# Side-chain changes at the interface of a nanobody and a MoaD/ThiS family protein

The starting design was a nanobody (VHH) modelled against a MoaD/ThiS family protein, which it met with all three CDR loops and part of its framework.

Target sequence: MQWQVTIDDDVQKIDLPKGSTASDLVNRLKLHPDGLLVVTDEEKMRPIPLISKLPDMPIRIILVASGG

Starting nanobody: QVQLQESGGGLVQAGGSLRLSCAASGGTSSIYLMGWFRQAPGKEREFVAASDWSDGDTYYADSVRGRFTISRDNAKNTVYLEMNSLKPEDTAVYYCAALARRGGLSRFSNVKFFWGQGTQVTVSS

Structure prediction before any mutation:
């Protein structure tokens, strides 16, 4: 299954098994989970807990350290 | 632009409780989420809790779920973090954070975090 993932202005398509979690996505991208927030990429940006299944929709990752 | 002011930090024994407050001013109509991150010495800032600005839905990091409660007073543009069953590993500077869009209309525009100055929470064993 493929997700569209946006990090800042960078858009990628990431393949993961159906039922994959936000943690699986973060690990696939080789990102440190302490430095980010995973949200739905829509008008209501909803945080996705790391243990929760990724919804079938665009995903956005917001890096905490982008300002420092 | 959004300005954030935290209060309520301090020293507490393990098992104790604290309540943090954060008031937002300026540009608050562009906020998506408001809540807290924390930073322990030698570590990066990590997510703690947030509340959705429009409907009040709440979100927690796994490490605090069941012990911390975030709540919101819409009339005061204020969120609260009630921290219970505190552990020494909760020791950190707690930063109020708002996730907000600059420029308003484009979902690709300046969505970023705005930060308070931080309040120290120290949990002694």
């Amino acid at each position: 299954m493929q997700w569209q993932v946006t990090i800042d202005d960078d858009v990628q398509k990431i393949d993961l098994p159906k039922g994959s979690t936000a943690s699986d996505l973060v690990n696939r991208l080789k990102l440190h989970p302490d430095g980010l927030l995973v949200v739905t990429d829509e008008e209501k940006m909803r945080p996705i807990p790391l243990i929760s299944k990724l919804p079938d929709m665009p995903i956005r990752i917001i890096l905490v350290a982008s300002g420092g | 632009q959004v300005q954030l002011q935290e209060s309520g930090g301090g020293l507490v024994q393990a098992g104790g409780s604290l309540r943090l407050s954060c008031a937002a001013s300026g540009g608050t109509s562009s906020i998506y989420l408001m809540g807290w991150f924390r930073q322990a010495p030698g570590k990066e800032r990590e997510f703690v809790a947030a509340s959705d600005w429009s409907d009040g839905d709440t979100y927690y990091a796994d490490s605090v779920r069941g012990r911390f409660t975030i709540s919101r007073d819409n009339a005061k543009n204020t969120v609260y973090l009630e921290m219970n069953s505190l552990k020494p590993e909760d020791t950190a500077v707690y930063y109020c954070a708002a996730l907000a869009r600059r420029g308003g209309l484009s979902r690709f525009s300046n969505v970023k975090f705005f930060w308070g100055q931080g309040t120290q929470v120290t949990v002694s064993s």

Residues are numbered sequentially along each chain, not by an antibody scheme, and belong to the binder unless marked as the target's. All structures and binding outcomes were computed, and none has been measured.

CDR2 gathered around target K44, with D52 packed against it and D55 and D57 forming salt bridges to it. Along the same target loop, Y59 lay on target R46 and P47, L33 on target P47, and V111 on target M45. L99 and F113 of CDR3, with framework residues F37, R45, F47 and W115, covered a hydrophobic patch formed by target L37, I62 and V64. This design was the first lead.

## 1. D57E and L99F

The predicted effect of D57E with L99F was unfavorable for binding. In the current lead, D57 paired with target K44 and L99 rested on target I62, but the variant could not be placed with confidence. Both changes kept the chemistry while enlarging the side chain, so a poorer fit at either site is plausible. Neither was kept.

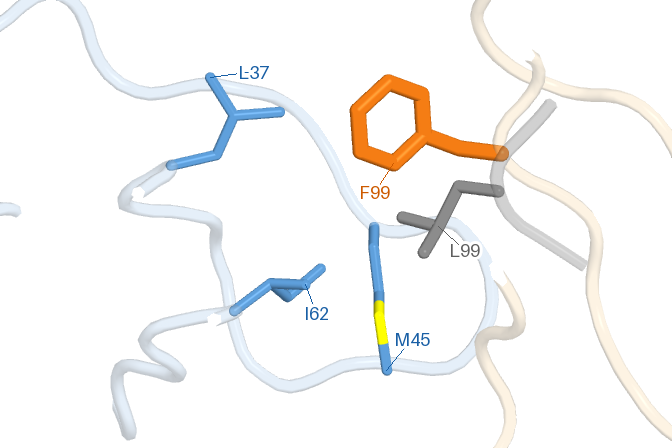
L99F beside target L37, M45 and I62, with the old side chain in gray, the new one in orange and target residues in blue. Each close-up shows one of several predicted models, with close polar atoms joined by dashes; the description keeps to bonds found in a majority of the models.

## 2. Y32S and Y59F

Under Y32S and Y59F, modelled binding was preserved. Y32 in CDR1 had only grazed target E43 and M45, and serine still brushed the methionine. F59 covered target R46 and P47 as tyrosine had, suggesting that the ring mattered more than its hydroxyl. Contacts gained elsewhere, including L99 with target M45, brought no net advantage, and the starting design remained the lead.

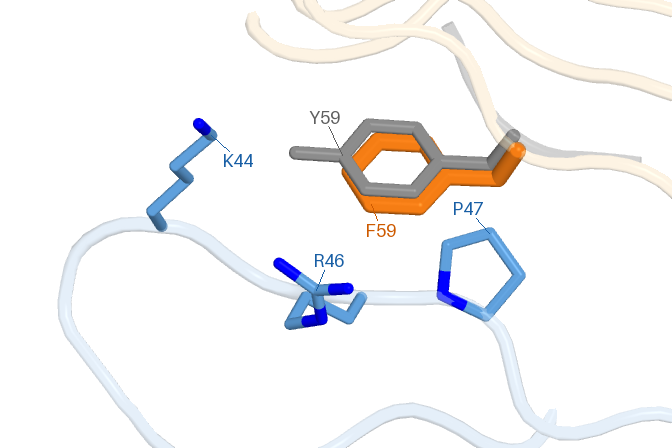
Y59F beside target K44, R46 and P47, with the old binder laid onto the new pose.

## 3. R107E and F113L

The form carrying R107E and F113L was predicted to perform better than the current lead. F113 had lain across target L37, I62 and V64. In a shifted pose, L113 packed against target L36 and made backbone-to-backbone hydrogen bonds with target L63 and A65. The smaller side chain may have let CDR3 approach closely enough for the main chains to pair.

Y32, F47 and V111 also gained packing against target M45, P49 and I62, respectively. Position 107 had no stable contact before or after, although a contribution from its charge reversal cannot be excluded. Both changes were carried forward.

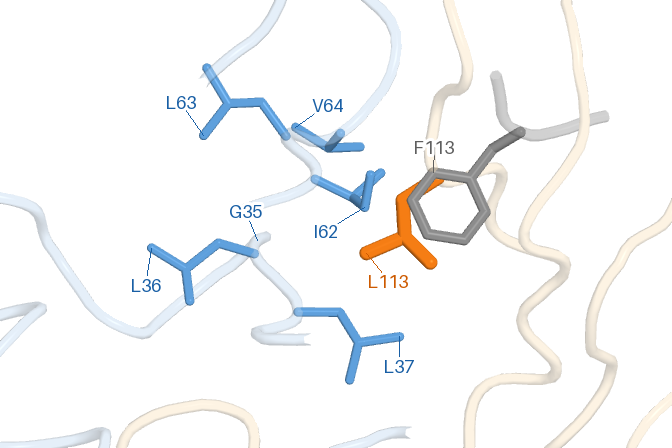
F113L among target L36, L37, I62, L63 and V64.

## 4. D57S and L113F

D57S with L113F was a large predicted setback. Serine removed the charge behind the salt bridge from D57 to target K44, while phenylalanine restored bulk where the backbone now paired with target L63 and A65. No reliable pose emerged, so the two effects could not be separated. Both changes were dropped.

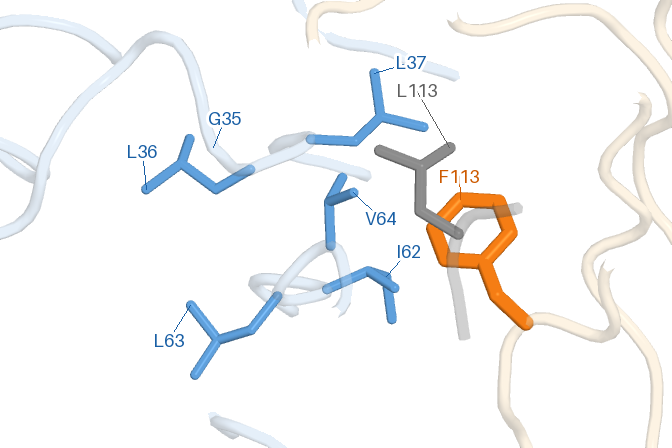
L113F among target L36, L37, I62, L63 and V64.

## 5. D55G and L113D

The computed effect of D55G with L113D was strongly unfavorable. Glycine could not supply the salt bridge that D55 had made with target K44, and aspartate put a charge where leucine had touched target L36. Burying a carboxylate on a nonpolar surface is usually costly, but this remains an inference because the variant had no dependable placement. The lead was unchanged.

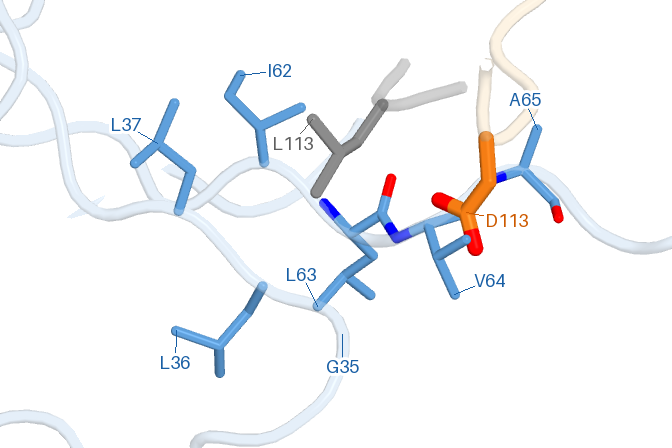
L113D near target L36, L37 and I62 through A65, with the variant laid onto the earlier design's pose.

## 6. L33F and F114A

Predicted binding under L33F and F114A was severely impaired. L33 in CDR1 had rested on target P47, and F114 in CDR3 on target A65. The added ring may have crowded the proline, or the removed ring may have left the alanine uncovered. The complex could not be modelled confidently, and neither change was retained.

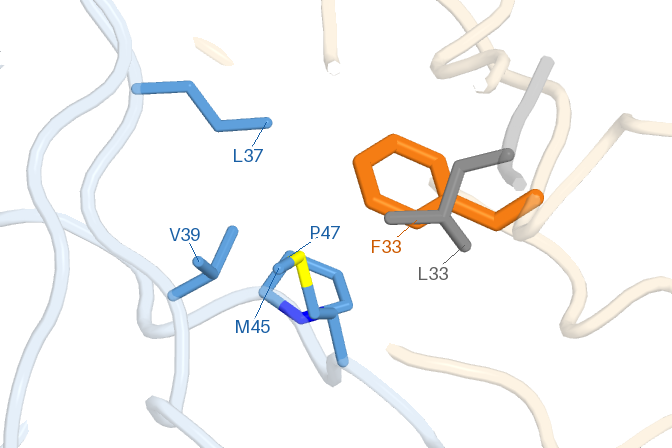
L33F near target L37, V39, M45 and P47.

## 7. A50Y and N110D

The A50Y and N110D form was expected to perform far worse than the current lead. A50 in CDR2 had just reached target P47, while N110 in CDR3 had no consistent partner. Tyrosine may have been too large for the space by the proline, although the new charge at 110 could also have interfered. The variant yielded no trustworthy pose and was set aside.

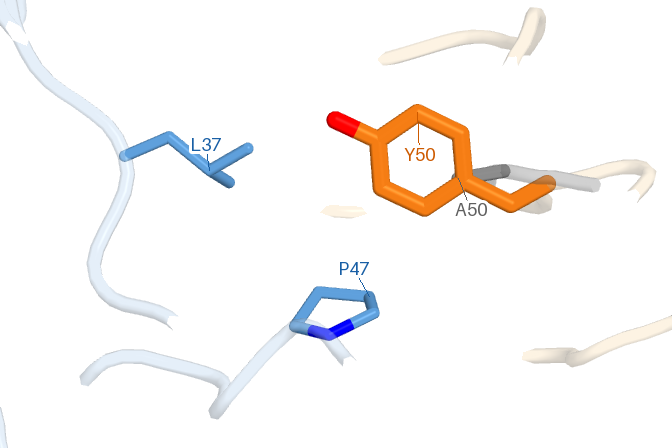
A50Y beside target L37 and P47.

## 8. Y59F and N110G

Y59F with N110G was predicted to be a setback. F59 kept the packing against target R46 and P47, and position 110 still lacked a lasting contact, so the contacts do not explain the result. Since Y59F had been tolerated in design 2, extra CDR3 flexibility from glycine is one possible cause. The lead stood.

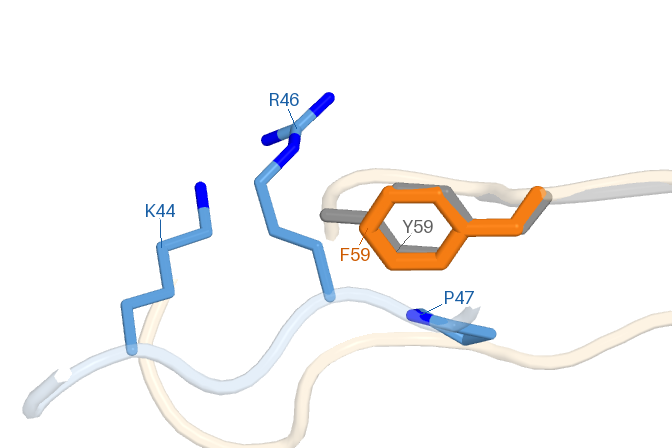
Y59F beside target K44, R46 and P47.

## 9. Y59W and K112R

The modelled effect of Y59W with K112R was favorable for binding. The broader tryptophan ring still covered target R46 and P47 and now reached target K44 as well. R112 retained the lysine's salt bridge to target D8 and its packing against target A65. Framework W115 exchanged contact with target V64 for a hydrogen bond to the backbone of target D34. Wider aromatic coverage and arginine's pairing geometry could each have helped, and both changes entered the lead.

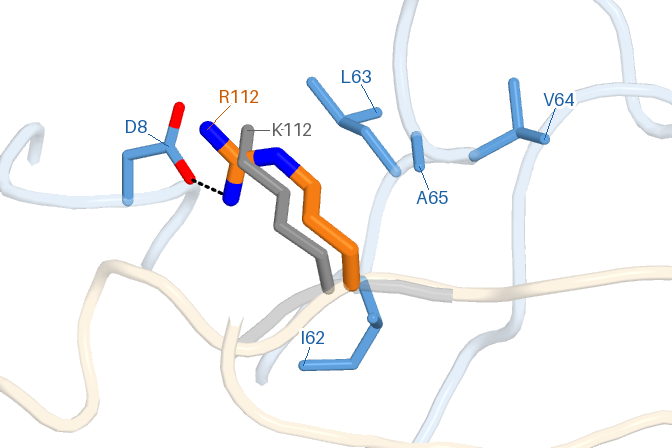
K112R near target D8 and I62 through A65.

## 10. L33N and A50V

Computed binding under L33N and A50V was maintained. N33 gave up the leucine's contact with target P47 and hydrogen-bonded to the backbone of target K44 and M45, while V50 packed against the proline that alanine had only grazed. Elsewhere, V111 gained contact with target M45, but D57 lost its packing on target K44 and W115 its hydrogen bond. Gains and losses appeared to cancel, and the changes were not adopted.

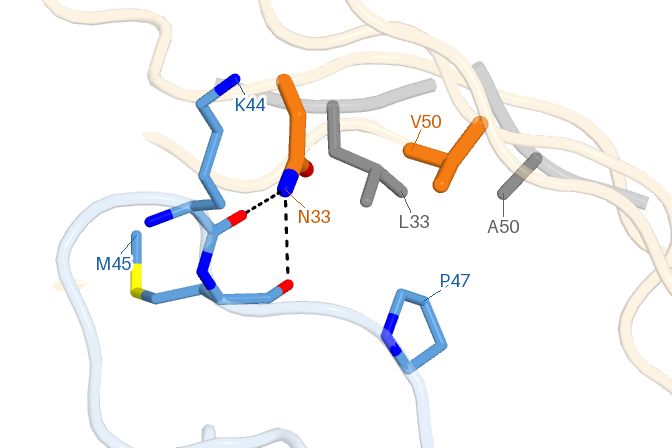
L33N and A50V beside target K44, M45 and P47.

## 11. D52R and R112Y

The form with D52R and R112Y was predicted to perform far worse than the current lead. Y112 stayed against target A65 but lost the salt bridge to target D8. R52 still packed against target K44 and added hydrogen bonds to the backbone of target K44 and M45, yet D57 and W59 both lost their hold on that lysine. The new bonds apparently did not make up for disrupted charge pairing at both sites. Neither change was kept.

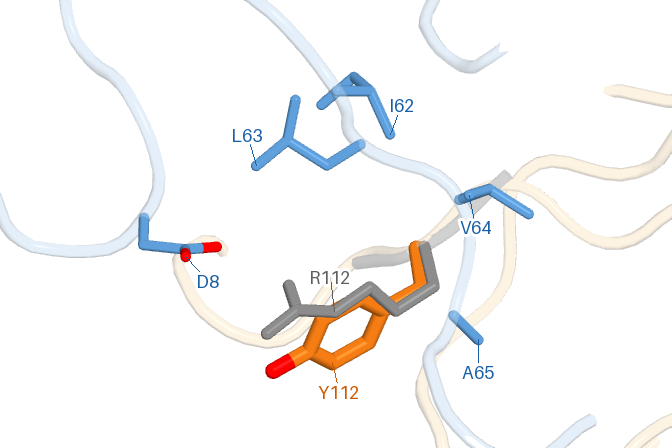
R112Y near target D8 and I62 through A65.

## 12. Y32F and F114I

Y32F with F114I was a major computed setback. F32 lay against target M45 as tyrosine had, whereas I114 did not sustain the phenylalanine's contact with target A65. The backbone hydrogen bond from L113 to target L63 disappeared, as did the bond from W115 to target D34, although the framework gained other contacts. F114 may help hold the neighboring backbone in place, but a cost from Y32F was also possible. The pair was discarded.

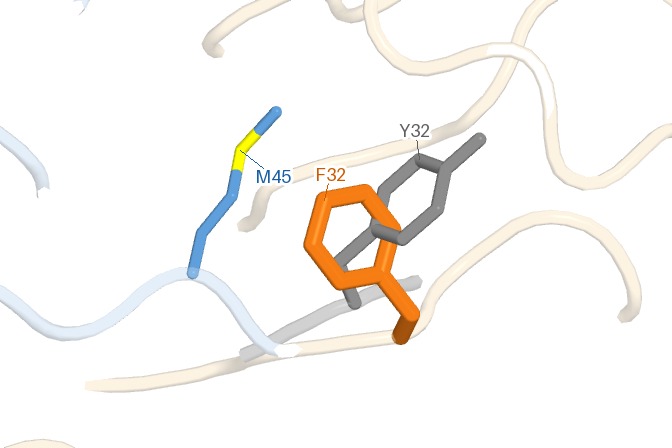
Y32F beside target M45.

## 13. D57S and F108M

The predicted effect of D57S with F108M was favorable. S57 replaced the aspartate's salt bridge and packing with a hydrogen bond to target K44, which still had D55 as a charged partner. F108 in CDR3 had made no persistent contact, but M108 settled against target M45, perhaps because a flexible chain could reach where a rigid ring could not. Both changes were carried forward. The tolerance of D57S here suggests that L113F was the larger liability in design 4.

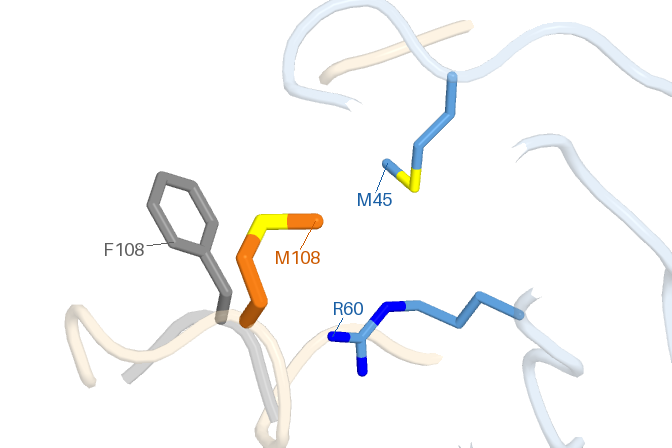
F108M near target M45 and R60.

## 14. L99I and R112K

Modelled binding under L99I and R112K was preserved. I99 kept contact with target L37 and I62 but no longer reached target M45, and V111 lost its packing against target I62. K112 engaged target D8 and A65 just as arginine had, suggesting that either basic residue can serve there. The current lead was retained.

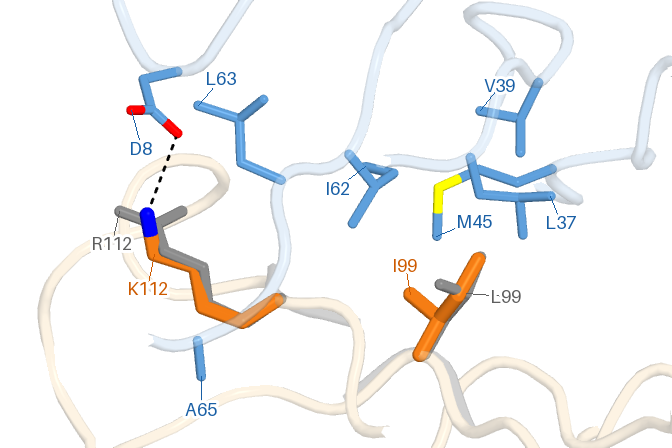
R112K and L99I near target D8, L37, M45, I62 and A65.

## 15. M108F and L113F

The M108F and L113F form was computed to perform far worse than the current lead. M108 had touched target M45, while L113 had packed against target L36 and V64 and paired with the target backbone. With both phenylalanines restored, no convincing pose was found. As in design 4, the ring at 113 seemed ill suited to the shifted arrangement, though it was not tested alone. Both reversions were dropped.

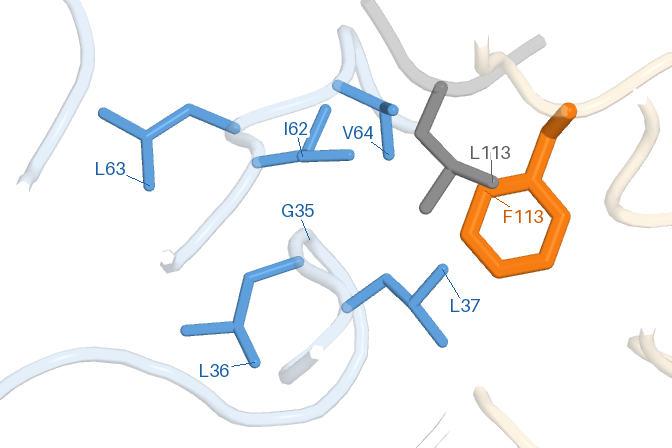
L113F among target L36, L37, I62, L63 and V64.

## 16. Y32F and R102K

Y32F with R102K was predicted to be a large setback. Position 32 remained against target M45, and position 102 in CDR3 had no regular partner in either form. The loss of packing between L99 and target M45 hardly explains so large a decline. Y32F also featured in design 12, hinting that the hydroxyl matters in this pose, although Y32S had been tolerated before the shift. The lead did not change.

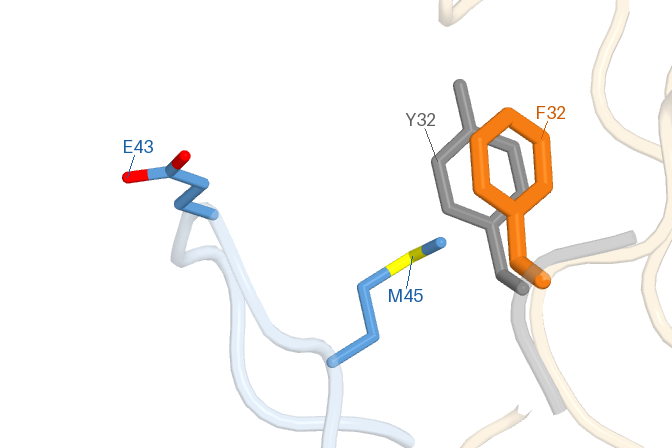
Y32F beside target E43 and M45.

## 17. D55E and S109N

The computed effect of D55E with S109N was strongly unfavorable. E55 kept the salt bridge to target K44. N109 in CDR3 kept the serine's packing against target D8 and hydrogen bond to target D9, but no longer packed against the latter. Meanwhile, V111 gained contact with target M45, and E107 no longer sat near the like-charged target D9. These differences do not account for the outcome, though either longer side chain may have strained a close fit. Neither was kept.

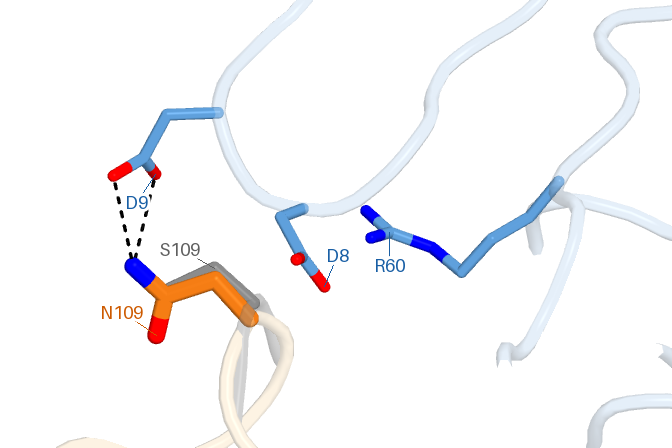
S109N near target D8, D9 and R60.

## The resulting nanobody

Design 13 was the best overall, carrying D57S, Y59W, R107E, F108M, K112R and F113L. It was predicted to bind far better than the starting design, with moderate confidence in the modelled interface.

Final nanobody: QVQLQESGGGLVQAGGSLRLSCAASGGTSSIYLMGWFRQAPGKEREFVAASDWSDGSTWYADSVRGRFTISRDNAKNTVYLEMNSLKPEDTAVYYCAALARRGGLSEMSNVRLFWGQGTQVTVSS

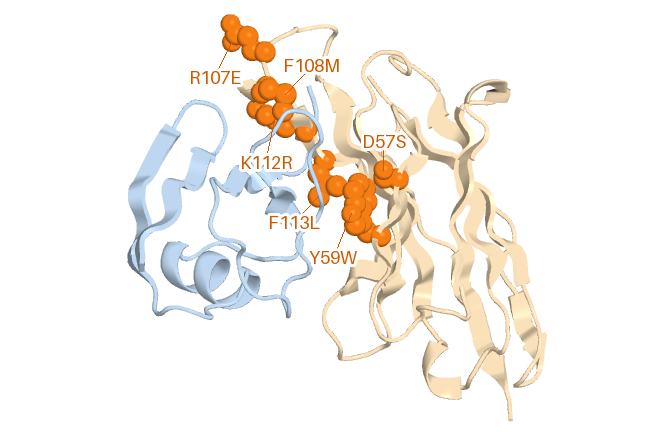
The whole final complex, with the target in pale blue, the binder in pale orange and side chains that differ from the start as orange spheres.

## What the predictions favor

Because changes came in pairs, preferences at single positions are inferences. In CDR3, the predictions favor leucine at 113, packed against target L36 and V64 with its backbone bonded to target L63 and A65. Beside it, they favor phenylalanine at 114 against target A65 and arginine or lysine at 112 opposite target D8. Nonaromatic hydrophobic residues at 99, 108 and 111 cover target L37, M45 and I62, while a small polar residue at 109 meets target D8 and D9.

Along the target loop from K44 to P47, the favored arrangement surrounds the lysine with aspartates at 52 and 55 and a short polar side chain at 57. A broad aromatic ring at 59 spans the loop, with Y32 on target M45 and L33 on target P47.

The predictions argue against aromatic bulk at 33, 50, 99 or 113, a charge at 113, arginine at 52, and loss of the positive charge at 112 or the ring at 114. Y32F, replacement of N110, and longer side chains at 55, 57 or 109 also appeared only in designs with poorer predicted binding, even where the contacts looked nearly unchanged.